A minibinder against an archaeal HNH domain-containing protein

The starting design is an 86-residue minibinder that lays its strands and adjoining loops against an HNH domain-containing protein from an archaeon.

Target sequence: MTLKQSTTQIVNSMIDEYGFLFCQYCNRSDGPLSPPHHIIFKSERPGHPELHNVRNLILLCFECHDKFHGKIKGFTKHGMRKELIVERNLNKLFGD

Starting design: RRYRLKDVKRKRHRRLVRLLEKYEGKQDDILIIPIEENGEIIGFMVLINDEVYVVFADKDGNIYFASEDSPAVEVSEEELEELLNV

All structures and changes in binding described here are computed, and none is measured.

Binder residues M45, V52 and V54 cover a largely nonpolar target surface that includes V11, P35 and P36, while the binder's F56, A66 and A72 surround target F62. Binder D29 and E51 form salt bridges with target K4 and K42, respectively, and binder E68 reaches toward a group of target histidines. Each variant is made from the working design, the best one so far.

In R1L+E51V+Y53F, the replacements remove the glutamate paired with target K42 and two residues that only brush target N12 and P35. The prediction is that they impair binding. V51 has no steady partner, F53 stays marginal, and binder M45 no longer rests on target V11. The lost salt bridge is a plausible cause, though it is not isolated.

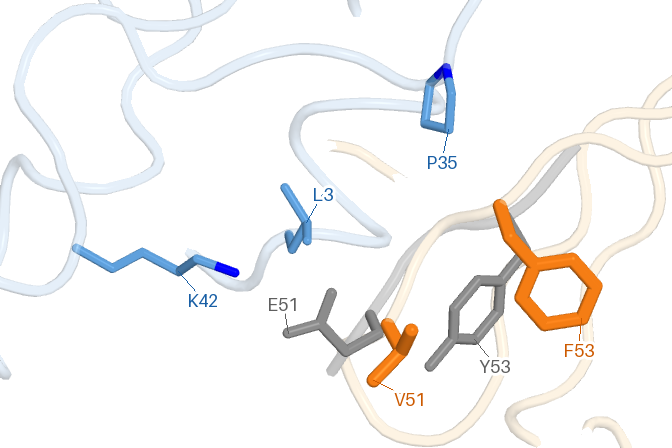
E51V+Y53F near target L3, P35 and K42, with old side chains gray, new ones orange and target residues blue. Throughout, dashed lines are the polar contacts of just the one model drawn; the text follows the consensus of the predictions, so the two can differ.

E68D shortens a side chain that hydrogen-bonds to target H37 and H38, including the H38 backbone, and pairs with target K42. It is predicted to leave a much weaker binder. No reliable bound arrangement emerges. Since the charge is preserved, the reach of the carboxylate probably matters.

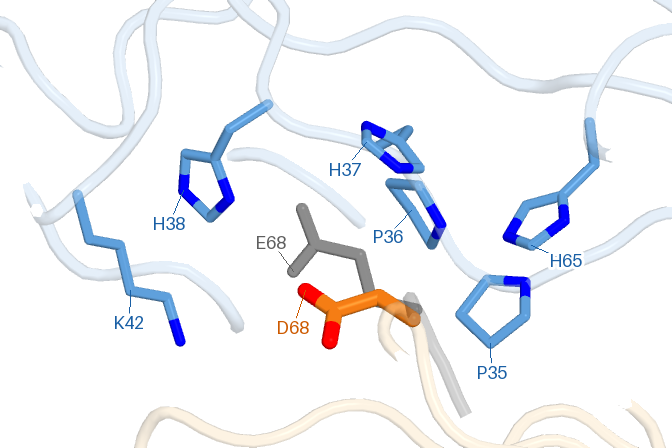
E68D with target H37, H38, K42 and H65.

R1S replaces a terminal arginine that grazes target N12. Against the target, this variant is predicted to perform on par with the working design, and it is not kept. Serine makes no lasting contact, while binder I42 settles on target P32. The arginine apparently contributes little.

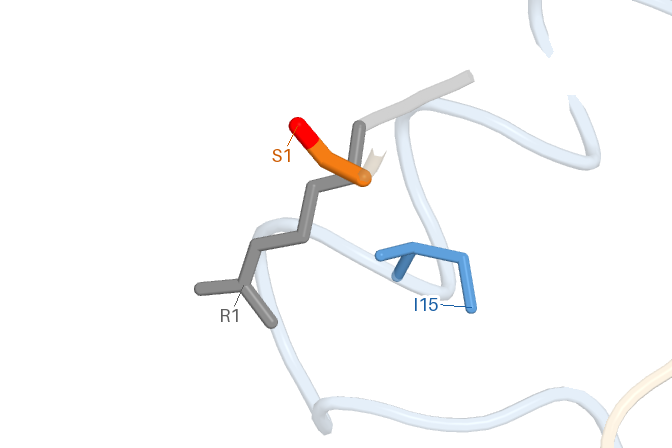
R1S with target I15.

Q27Y+I32W+D50T changes two residues without steady target contacts and an aspartate that skims target L3 and H52. As modelled, it makes little difference to binding and is set aside. Y27 and W32 remain unengaged and T50 only skims target L3, which may explain the indifference.

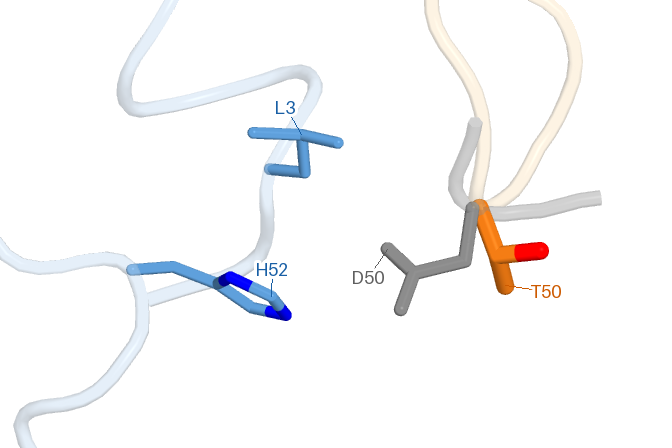
D50T with target L3 and H52.

L47K+E51H+V54I alters the leucine lying against target K4, the salt bridge to target K42 and the valine over target S34 and P35. The expected result is a far weaker binder, and its placement is uncertain. Setting one lysine beside another while removing a favorable charge pair could explain the loss, but the three effects cannot be separated.

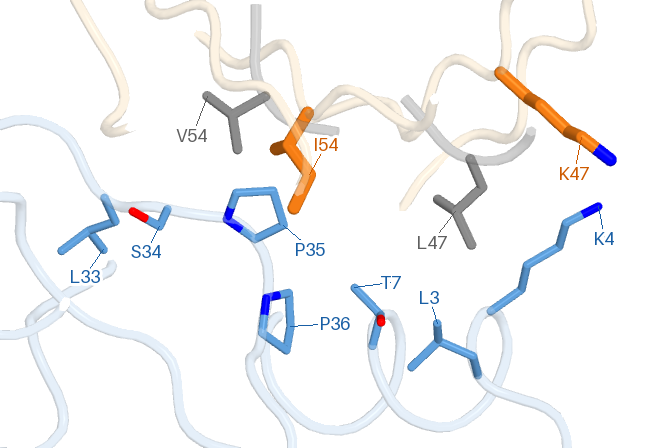
L47K+V54I with target K4, T7, S34 and P35.

M45H+Y53E+A72I replaces a methionine on target V11 and P36, a tyrosine at the edge of target P35 and an alanine on target F62. This variant performs far worse than the working design in the prediction, with no well-defined complex. Polar histidine may suit the nonpolar patch poorly, or isoleucine may crowd target F62.

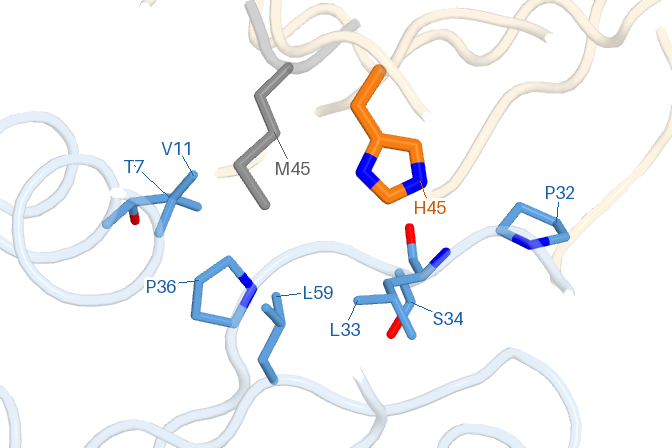
M45H with target V11, L33, P36 and L59.

S67L enlarges a loop residue in light contact with target P35 and H65. It is predicted to impair binding. The leucine cannot be placed with confidence, but its bulk may disturb the loop that presents the binder's E68.

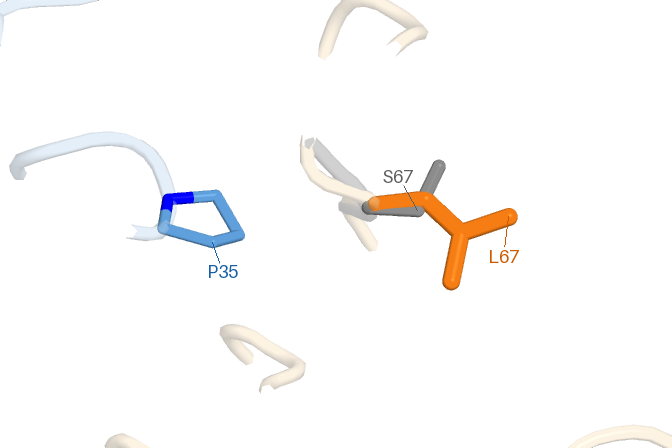
S67L with target P35.

E51A+E68D+D69N changes both acidic partners of target K42, one of which also grips target H37 and H38, and an aspartate on the fringe of the histidines. The combination is computed to leave a much weaker binder, with no dependable bound position. E68D alone has a similar effect and could account for this one.

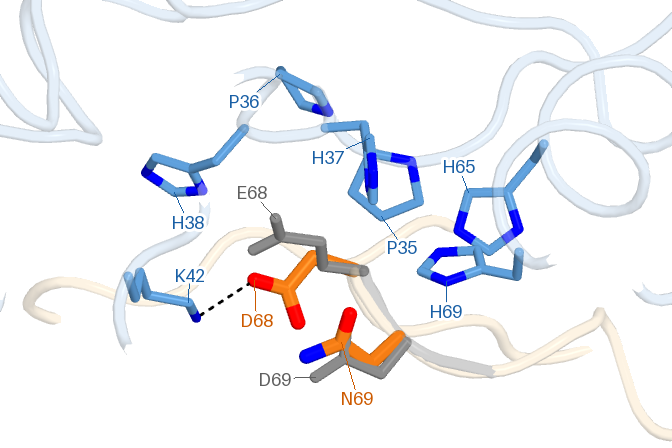
E68D+D69N with target H37, H38, K42, H65 and H69.

P34I+E36F+V54F changes two first-strand residues that lack steady contacts, along with the valine over target S34 and P35. The variant is expected to perform worse than the working design. Its contacts are unresolved, though phenylalanine at binder position 54 may be too large to lie so close to the target chain.

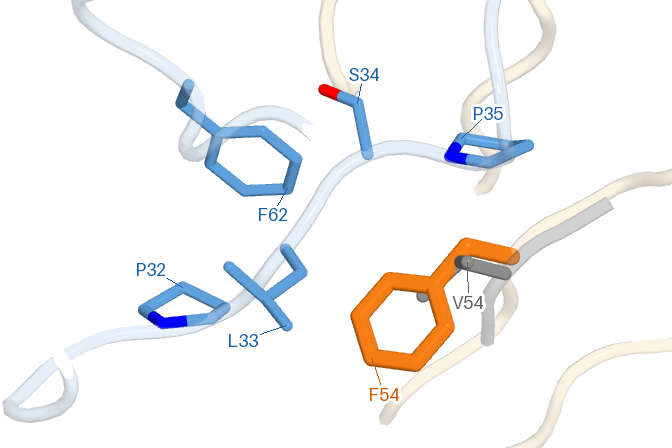
V54F with target L33, S34, P35 and F62.

E68Q puts an amide in place of the carboxylate that engages target H37, H38 and K42. It is predicted to impair binding severely, and no convincing complex forms. Glutamate's length without its charge thus seems as inadequate as its charge without its length.

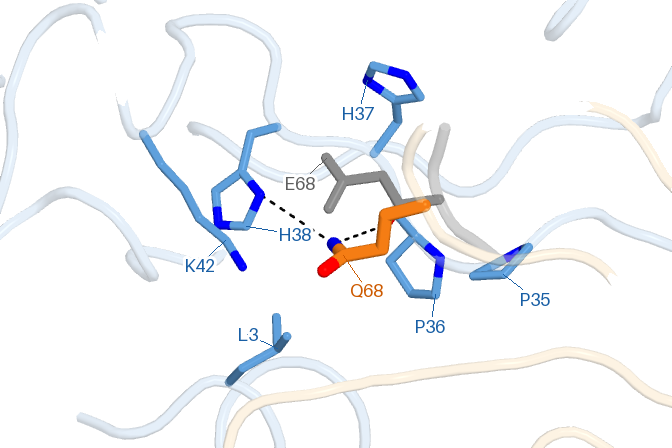
E68Q with target H37, H38 and K42.

E36Q makes the same chemical change on the first strand, at a residue with no steady target contact. It is predicted to leave a stronger binder and becomes the working design. Q36 lightly meets target G31 and P32, binder I42 rests on target P32, and the backbone of binder I30 hydrogen-bonds to target K4. Removing a negative charge may ease the approach to the loop carrying target D30, although the glutamine's own contacts explain little.

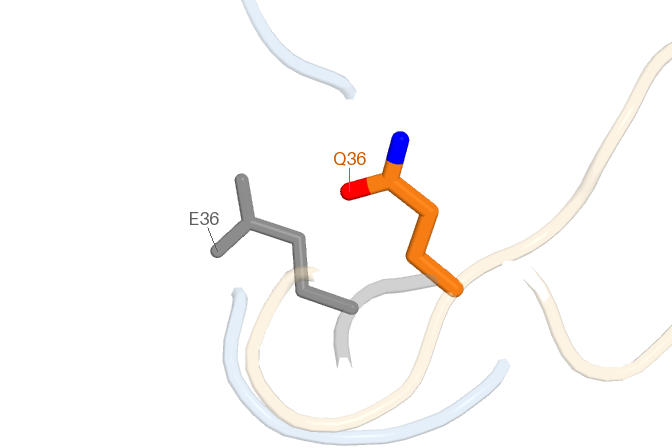
E36Q, with no target residue close enough to be drawn.

L47K+A66E+A72T replaces the leucine against target K4 and both alanines on target F62. In the computation, this variant performs far worse than the working design and finds no settled position. A carboxylate beside an aromatic ring and a lysine beside a lysine are both plausible liabilities.

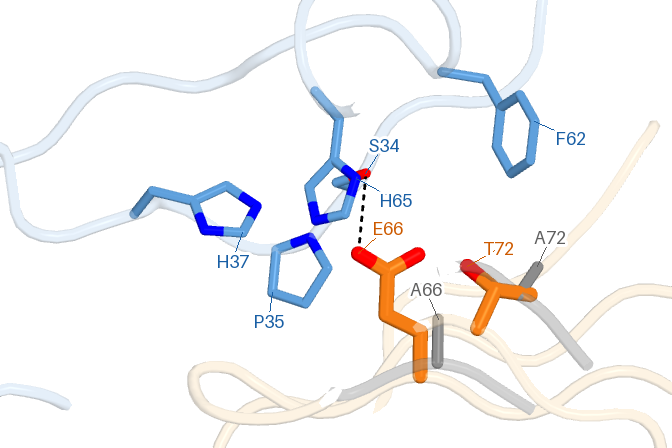
A66E+A72T with target P35, H37, F62 and H65.

I30V+V54T+S67T changes the residue whose backbone bonds to target K4, the valine over target S34 and P35, and the serine near target P35 and H65. It is expected to make no real difference to binding and is not carried forward. T54 keeps the packing on target P35 and adds a hydrogen bond to the backbone of target L33. Meanwhile, target K4 trades its bonds to binder D29 and I30 for one to the backbone of binder D28, so gains and losses may cancel.

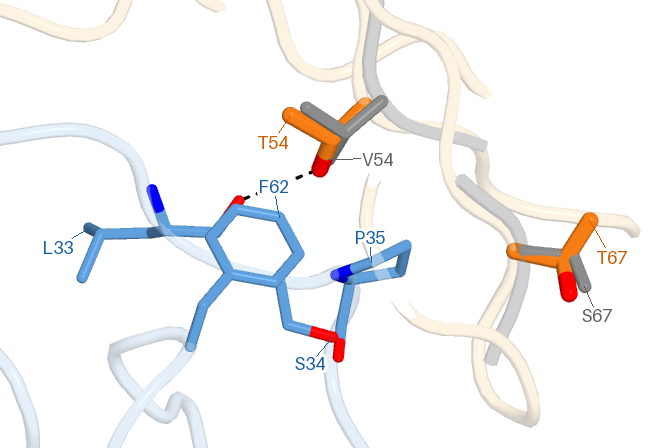
V54T+S67T with target L33, S34, P35 and F62.

M45L replaces a methionine that now sits loosely among target T7, L33, S34, P36 and L59. The prediction is a much weaker binder. Leucine also makes only glancing contacts, and these no longer include target L33 or L59, while target K4 again exchanges binder D29 and I30 for D28. The shorter, branched side chain may not reach far enough, though the contacts hardly explain so large a loss.

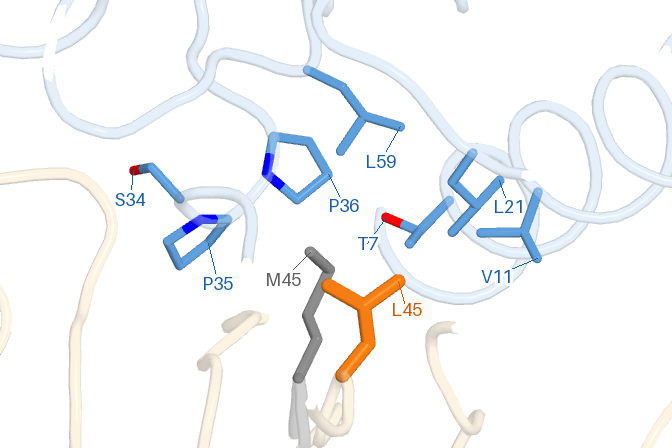
M45L with target T7, V11, P35, P36 and L59.

S70F puts an aromatic ring at a loop position that just grazes target H65. Against the target, this variant is predicted to perform far worse than the working design. The ring gains no packing, and binder I30 loses its bond to target K4. The cause is unclear, but the loop carrying binder E68 may tolerate bulk poorly.

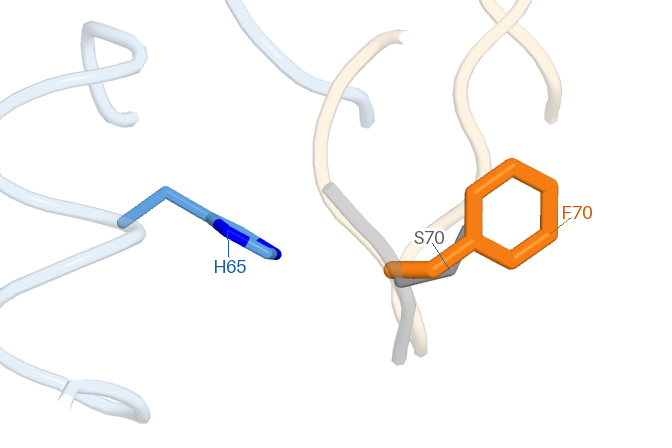
S70F with target H65.

L47W+E68L+A72F enlarges the residues on target K4 and F62 and removes the carboxylate bonded to target H38 and K42. It is computed to impair binding greatly, leaving the bound geometry undetermined. Leucine cannot make the glutamate's side-chain bonds, which is probably reason enough, whatever the two aromatic residues do.

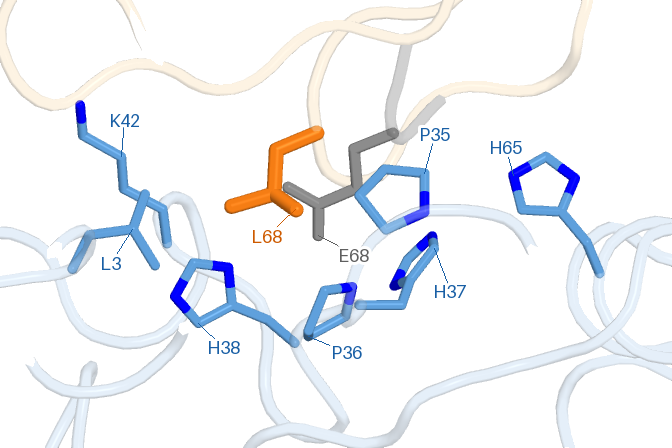
E68L with target H37, H38, K42 and H65.

I42F+M45F+V54T replaces the isoleucine on target P32, the loosely held methionine and the valine over target S34 and P35. It is predicted to leave a stronger binder and is adopted. F42 spreads across target D30, G31 and P32, and F45 fits against target V11, L33, P35 and L59. T54 hydrogen-bonds to the backbone of target L33 and contacts target P35 and F62. Fuller nonpolar packing probably helps, but no single replacement can be given the credit.

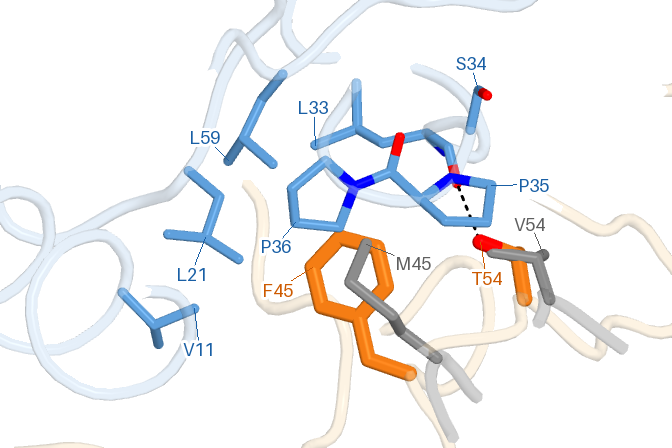
M45F+V54T with target V11, L33, P35 and L59.

The best design overall is therefore E36Q+I42F+M45F+V54T, which is predicted to bind far better than the starting design. In its final model, the first strand also lies along the target, with binder Q36 packing against target I15 and sharing a backbone hydrogen bond with target L21.

Final design: RRYRLKDVKRKRHRRLVRLLEKYEGKQDDILIIPIQENGEIFGFFVLINDEVYTVFADKDGNIYFASEDSPAVEVSEEELEELLNV

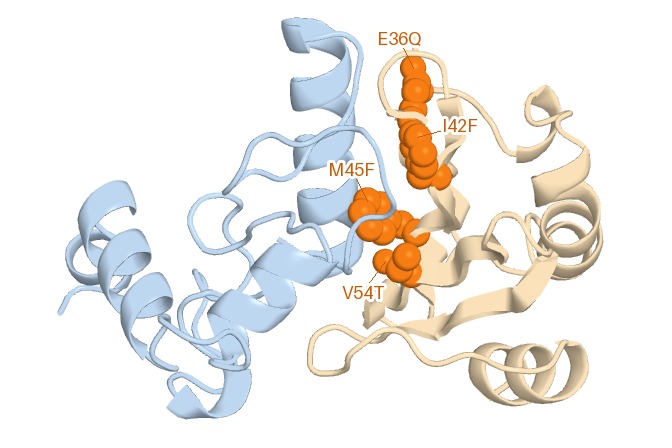
The whole final complex, with the target pale blue, the binder pale orange and side chains that differ from the start as orange spheres.

Against this target, the predictions favor a precise polar anchor beside a broad, mostly nonpolar face. The anchor is glutamate at binder position 68, which appears to need both its length and its charge near target H37 and H38. On the face, the favored combination has phenylalanines at binder positions 42 and 45, a compact threonine at 54 that can bond to the target backbone, and neutral glutamine at 36. It retains the binder's L47 against target K4, E51 beside target K42, V52 on target P35 and P36, and F56, A66 and A72 around target F62.

The predictions disfavor shortening or neutralizing binder E68, leucine at position 45, and bulky residues at 67 or 70. With less certainty, because these replacements come only in combination, they also argue against charge at binder positions 47 and 66, histidine at 45, larger residues at 54 and 72, and loss of the acid at 51.